User: The target is a FAR1 domain-containing protein from Phycomyces blakesleeanus, with this sequence: MNPLNKETFVADGIQYYRVKQPLPTPPPNGYKDMAEAVGKMQEYALSNNFALATKDRKPTRVYLKCSKGGRYRSTRKIQECDRKKISPSRLTGCPYLLKLSYKKSIQGYMPLKPTREIEGYHNHPLDEKCLESTLKGRLSKISIDDVKEIAKLIDNNAKTRDIQRAINDDSHAGHKLYVSDINNIKAAFARISAPTQDAGTKLVKVMESKGYRVINNVNQN

The starting design is an 86-residue minibinder: SKKELIENFRKIVEAFKEMLKILKEELEKGSSELINEAYLLLIFTYLLIGKVEGMPNSPEAEEIKAELEEIAEELKEVIKEMKKLQ

Predicted starting complex, target first:
Amino acid sequence: MNPLNKETFVADGIQYYRVKQPLPTPPPNGYKDMAEAVGKMQEYALSNNFALATKDRKPTRVYLKCSKGGRYRSTRKIQECDRKKISPSRLTGCPYLLKLSYKKSIQGYMPLKPTREIEGYHNHPLDEKCLESTLKGRLSKISIDDVKEIAKLIDNNAKTRDIQRAINDDSHAGHKLYVSDINNIKAAFARISAPTQDAGTKLVKVMESKGYRVINNVNQN
Amino acid sequence: SKKELIENFRKIVEAFKEMLKILKEELEKGSSELINEAYLLLIFTYLLIGKVEGMPNSPEAEEIKAELEEIAEELKEVIKEMKKLQ
């Protein structure tokens, strides 16, 4: 049976989900630069309750992976039972992959068909809770004006619920930030601003505890 | 004491400058993967400005505030450029 004809399917004990809405139709000459193309793909992903992260970037192409899918490195050998089921997080991250390539003939970037059919699927549900379960997805909805408003209200000792209400729009599609996000921001700032010998280390640890990629991977010796 | 508070703020400002450097380096690679960290740092920068403004006026407090305001402006530009890459 061809799994690409279904919204969901199970393979090897893992449930897969197709993005319900197709990619937006690109302009006839594609997107004029990579930033525009990536921006449109991010808008598409967010409207379908997932977020994209850059997997690979070259001058003439960019690969975008699902940020929720999780990547891990496994050095474990298969134990005595080679038929033992392995959880999705131990074998592979989310297989969804969106490819953009520069086409010289039109001088523009175009989305490509998936190389493998599984790259059109997620290994997790695509719902509001999926996107909202990541701070990255929630932060994607705020603006610099929202940032200023959050900081001003915190500085004026506004209640967390009132801050959250002030920055969320009237839409019922979701929230920009939860009450817990604002409380976590307050707590993180308190940790960073506390007297210490190593404010830089505290800042990195705060960023890591929020589920961001470890900035230390760039600076590790 | 005021001396200890100023010294602590300067340590935090230096940490913010180091993080800003990391964000700019990521942007120079043509990547927006750290845009959310840039937003979070901007929130922290504005919060720290608020703390400094709550202090009695002094040349040291004014200097720290000016450095933080410059960091905030640079962060806004980093975010703007990273949005172009998304």

Where do they meet?

Reply: The binder has three helices. Helix 2 lies across a largely helical, hydrophobic target surface that includes Val147, Ile185, Phe189 and Met207. Helix 1 meets the target from Ile192 onward, and helix 3 touches target Ile144. All structures and binding outcomes here come from computation, not from measurement.

User: What does changing binder Leu34 to Ala do?

Reply: Predicted binding is unchanged. Neither side chain makes lasting contact with the target from this loop, so trimming it appears to cost nothing. The starting design remains the current lead.

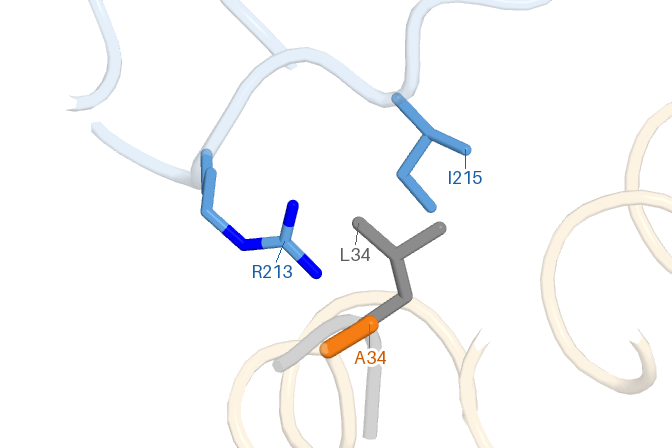
Leu34 to Ala near target Arg213 and Ile215, with the old side chain gray, the new one orange and target residues blue. Each close-up shows one of several predicted models, with close polar atoms joined by dashes; the discussion ignores those that don't recur across predictions.

User: And binder Asn8 to His, in helix 1?

Reply: Predicted affinity holds steady. Asn8 hydrogen-bonds to the backbone of target Ser193 and rests against Pro195. His bonds to the target's Ala194 backbone instead, touching both Ala194 and Pro195. One backbone bond seems as useful as the other, and Asn stays.

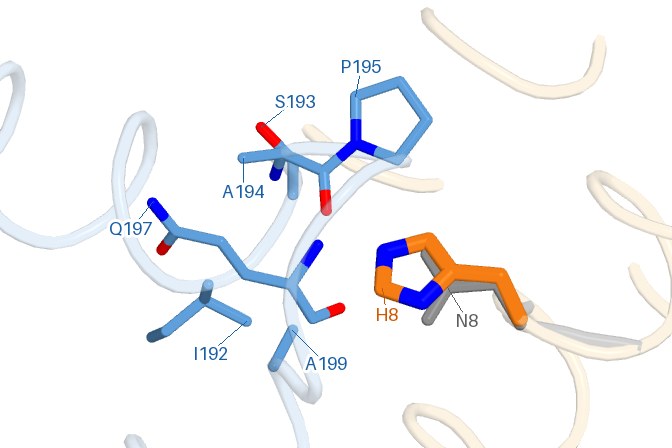
Asn8 to His beside target Ser193, Ala194 and Pro195, with the old binder laid onto the new pose.

User: How does binder Phe44 to His fare, in helix 2?

Reply: It brings a large predicted loss. Phe44 sits against target Ala188, Phe189, Ile192 and Leu203. His no longer reaches Leu203, and the binder shifts, making new contacts elsewhere but parting Asn8 and Ile12 from target Ser193. A smaller, polar ring is probably a poor fit among these nonpolar side chains.

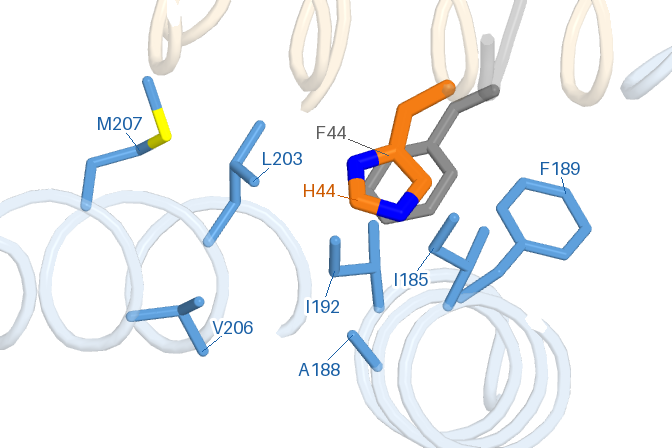
Phe44 to His among target Ala188, Phe189, Ile192 and Leu203.

User: What about Gln86 to Leu, at the binder's C-terminus?

Reply: Predicted affinity stays level. Gln86 has no stable target contact, and Leu only grazes target Leu46. Binder Lys83 gains a hydrogen bond to the target backbone while binder Asn36 loses one, perhaps an even trade. The replacement is not kept.

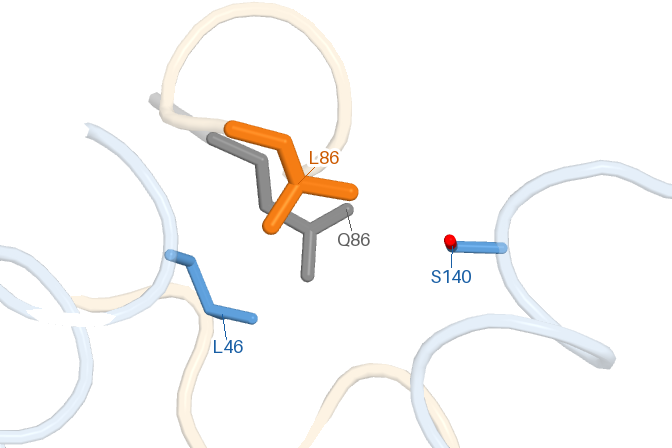
Gln86 to Leu near target Leu46 and Ser140, with the old binder laid onto the new pose.

User: What happens with binder Leu42 to Tyr, in helix 2?

Reply: Predicted affinity decreases. Both side chains lie against target Ile144 and Val147, but with Tyr present, binder Tyr46 loses its contact with Val147. Although binder Phe44 picks up target Met207, the bulkier ring may crowd a patch that Leu already fills.

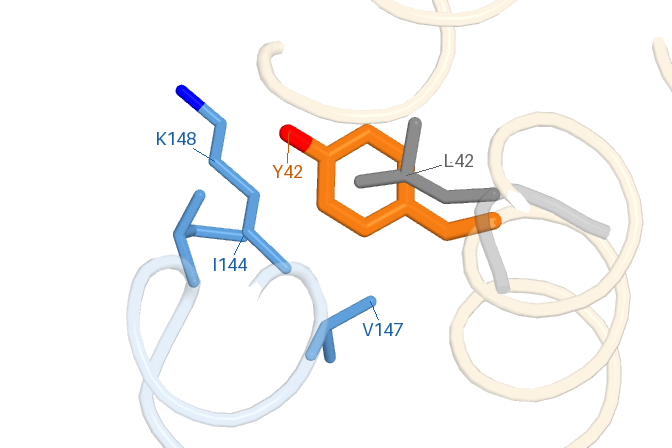
Leu42 to Tyr beside target Ile144, Val147 and Lys148.

User: And binder Leu47 to Phe, further along that helix?

Reply: Predicted affinity falls sharply. Leu47 nestles among target Ala151, Ile154 and Phe189. The variant yields no reliable bound arrangement, so its contacts cannot be read. A rigid aromatic ring may simply not fit the space that Leu occupies.

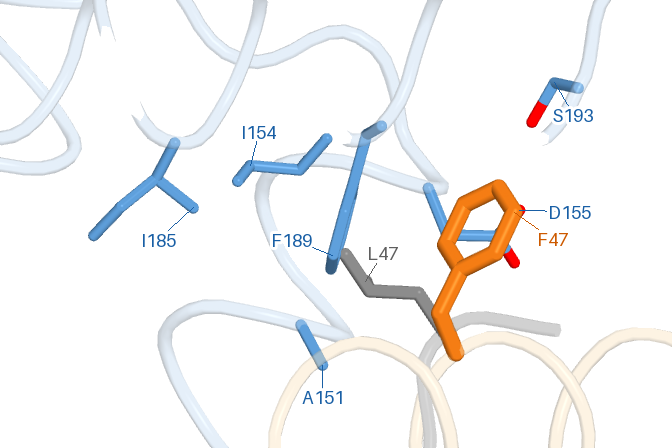
Leu47 to Phe with target Ala151, Ile154 and Phe189.

User: Does binder Lys76 to Arg, in helix 3, change anything?

Reply: Predicted binding is about the same. Both residues lean on target Ile144, presumably through the nonpolar stretch of their long side chains, and both are positively charged. Lys stays.

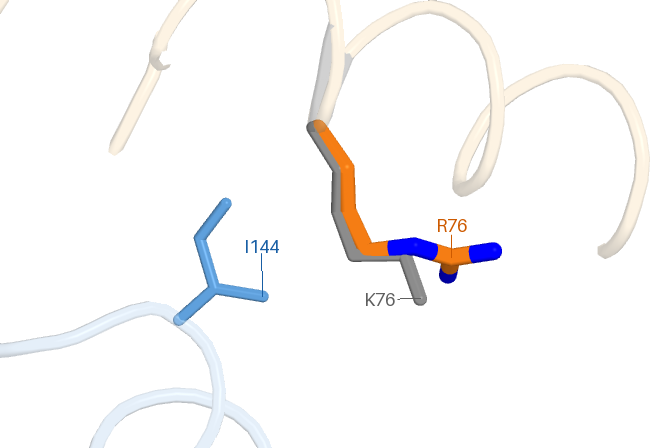
Lys76 to Arg beside target Ile144, with the old binder laid onto the new pose.

User: How about binder Leu41 to Ala, in helix 2?

Reply: Predicted binding is reduced. Leu41 only brushes target Leu203 and Met207, and Ala makes no lasting contact. Yet the binder shifts: its Leu40 moves from target Met207 to Ile185, and its Ile12 leaves target Ser193. Leu41 may support the neighbors that form the interface, which would make it more valuable than its light contacts suggest.

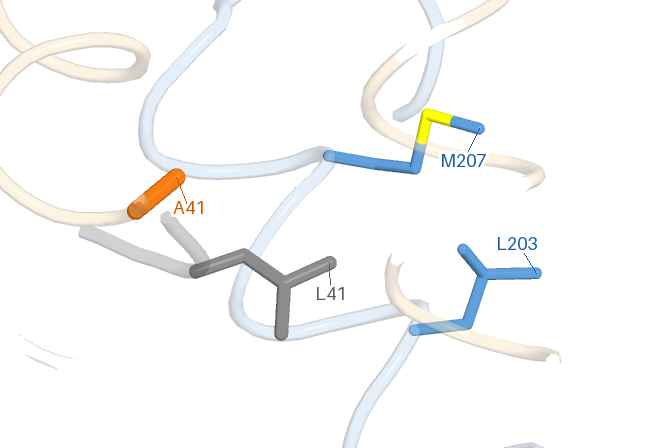
Leu41 to Ala near target Leu203 and Met207.

User: What does binder Lys84 to His do, late in helix 3?

Reply: There is no real change in predicted affinity. Neither residue engages the target. Binder Phe16 loses its contact with target Ile192, apparently without cost, and the current lead stands.

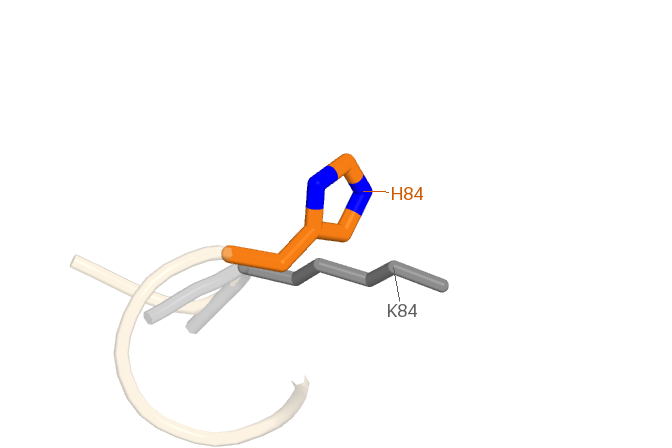
Lys84 to His, with the old binder laid onto the new pose and no target residue close enough to draw.

User: And binder Phe16 to Ser, in helix 1?

Reply: This variant shows a predicted loss. Phe16 covers target Ile192 and Leu203, whereas Ser hardly reaches Leu203. Binder Ile12 and Ala15 gain contacts with target Ala199 and Gly200, but the Asn8 bond to target Ser193 goes. A small polar group probably leaves this hydrophobic patch poorly covered.

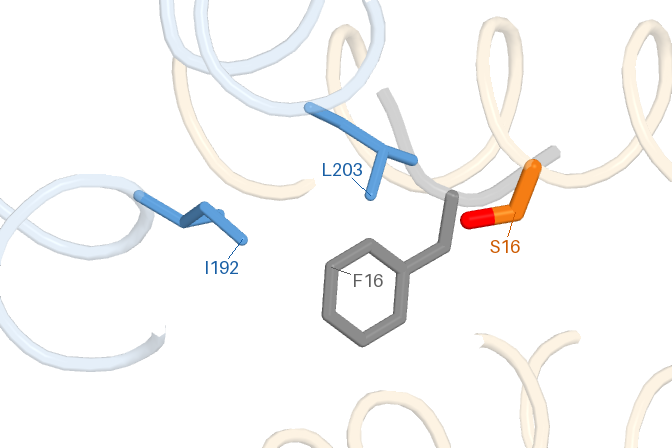
Phe16 to Ser beside target Ile192 and Leu203.

User: What about Glu33 to Asp, in the binder loop before helix 2?

Reply: Predicted affinity is essentially unmoved. Glu33 just skims target Arg213. Asp forms a salt bridge with it, but also lies close to the negatively charged target Glu43. Attraction and repulsion may cancel, and Glu stays.

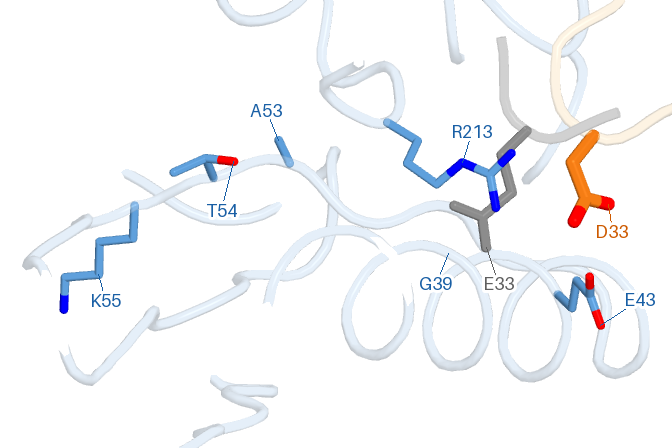
Glu33 to Asp near target Arg213 and Glu43.

User: How does binder Leu40 to Trp fare, in helix 2?

Reply: Predicted binding is unchanged. Leu40 touches target Met207 and Tyr212. Trp keeps Met207, gives up Tyr212 and extends to target Asn184, Ile185, Ala188 and Lys210. There seems to be room for the large ring, but broader contact brings no predicted benefit, so Leu stays.

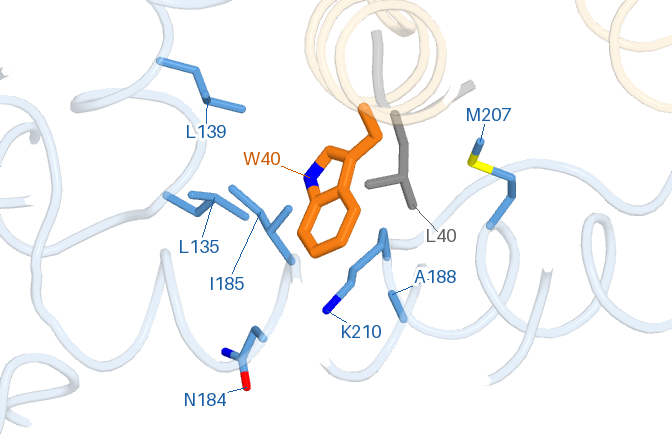
Leu40 to Trp among target Asn184, Ile185, Ala188, Met207 and Lys210.

User: And binder Phe16 to Asp?

Reply: Predicted affinity falls. Like Ser, Asp loses target Ile192 and scarcely meets Leu203, and binder Asn8 and Ile12 again let go of target Ser193. A new hydrogen bond from binder Lys11 to the target's Gln197 backbone does not compensate. Both variants suggest that this position needs nonpolar bulk.

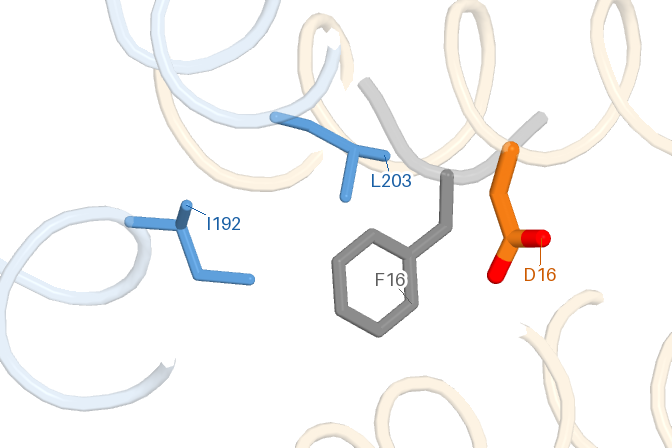
Phe16 to Asp beside target Ile192 and Leu203.

User: What happens with binder Tyr39 to Ile, in helix 2?

Reply: Predicted affinity increases, and this variant becomes the current lead. Tyr39 lies against target Ile142 and Val147; Ile keeps Ile142 and exchanges Val147 for Leu139. The compact, branched side chain may fit better between these aliphatic residues. Binder Lys83 also hydrogen-bonds to the target's Ile142 backbone, but that bond appears in variants with no predicted gain, so it is unlikely to be the whole explanation.

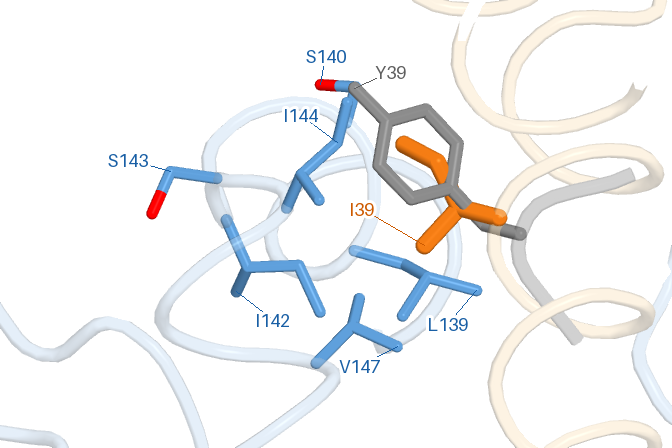
Tyr39 to Ile among target Leu139, Ile142 and Val147.

User: With Ile39 in place, what does binder Asn36 to Pro do?

Reply: It gives a predicted gain and is carried into the current lead. Asn36 hydrogen-bonds to the backbone of target Lys136 and Ser140 and touches Leu139 and Tyr212. Pro gives these up and rests against Lys136 and Ser140. Meanwhile binder Ile35 meets target Ser140, and binder Glu37 forms a salt bridge with target Lys136. Proline often suits the first turn of a helix, and here it may steady the start of helix 2 and position its neighbors.

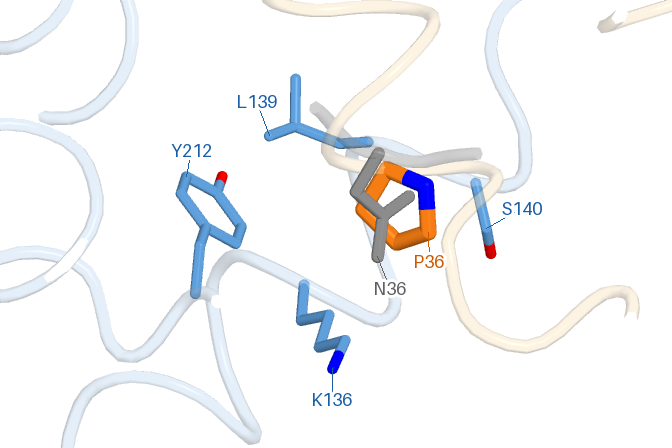
Asn36 to Pro near target Lys136, Leu139, Ser140 and Tyr212.

User: How about binder Ile64 to Val, in helix 3?

Reply: Predicted affinity stays where it is. Neither side chain contacts the target. New hydrogen bonds appear elsewhere, from binder Asn8 and Glu37 to the target backbone, without a predicted benefit. Ile stays.

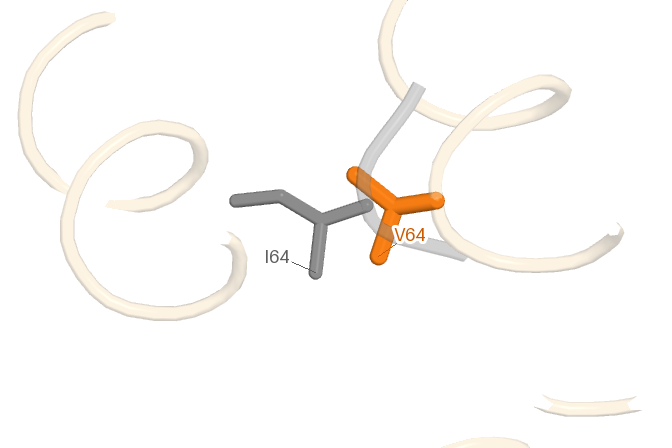
Ile64 to Val, with no target residue close enough to draw.

User: And binder Lys11 to Glu, in helix 1?

Reply: Predicted binding is much the same. In the current lead, Lys11 only grazes target Ala199, and Glu lightly touches target Thr196, Gln197 and Ala199. None of these is charged, which may be why reversing the charge matters so little. The replacement is not adopted.

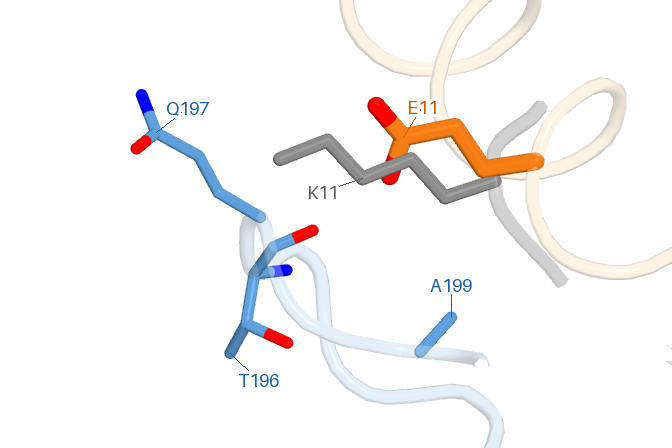
Lys11 to Glu near target Thr196, Gln197 and Ala199.

User: What does binder Leu40 to Phe do?

Reply: Predicted affinity decreases. Phe leaves target Met207, which Leu40 touches, for Leu139 and Ile185, and binder Pro36 loses target Ser140. Size alone is an unlikely cause, since the larger Trp is tolerated, though in a design with Tyr39 and Asn36. Trp keeps Met207, so losing that contact may be what matters.

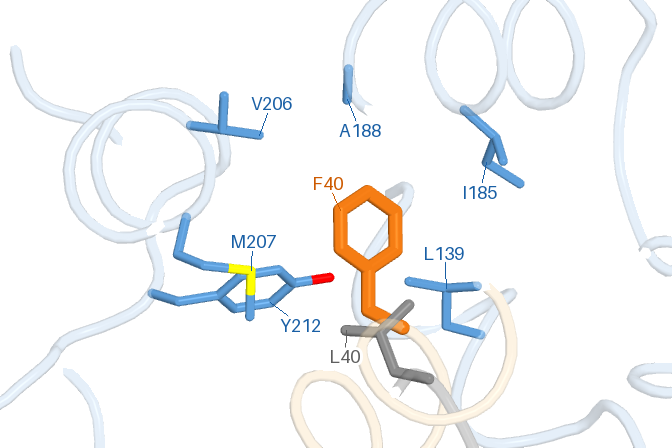
Leu40 to Phe among target Leu139, Ile185, Met207 and Tyr212.

User: Which design comes out best overall?

Reply: The one combining Tyr39 to Ile with Asn36 to Pro. Its predicted binding is improved over the start, and its interface is modelled with confidence.

Its sequence is: SKKELIENFRKIVEAFKEMLKILKEELEKGSSELIPEAILLLIFTYLLIGKVEGMPNSPEAEEIKAELEEIAEELKEVIKEMKKLQ

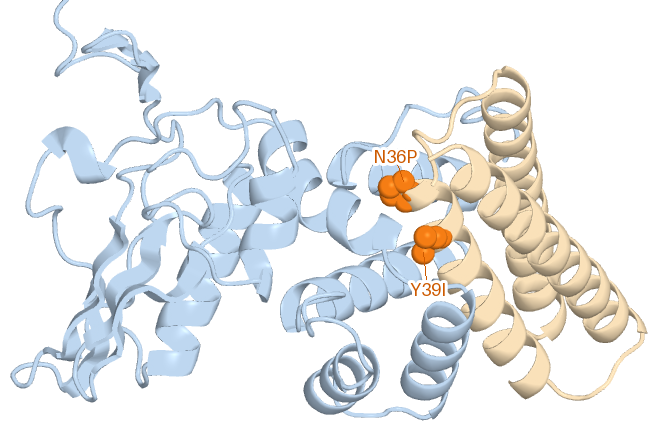
The final complex, with the target pale blue, the binder pale orange and the side chains that differ from the start as orange spheres.

User: So what does this target want from a binder?

Reply: The predictions favor a closely fitted hydrophobic face. On the binder, that means large nonpolar rings at Phe16 and Phe44, covering the target around Ile192, and aliphatic side chains elsewhere: Leu47 against target Ala151, Ile154 and Phe189, Leu42 against Ile144 and Val147, and Ile39 against Leu139 and Ile142. Binder position 40 does best with a side chain that keeps target Met207, with Leu41 beside it. Pro36 suits the start of helix 2, where binder Glu37 pairs with target Lys136. Binder Ile43, Tyr46 and Leu48 also line the interface, though no variant tests them.

The predictions argue against polar replacements at binder positions 16 and 44, Tyr at 42, Phe at 40 or 47, and trimming Leu41 to Ala. Replacements at the rim or away from the target mostly leave predicted binding unchanged, even when they add a hydrogen bond or salt bridge.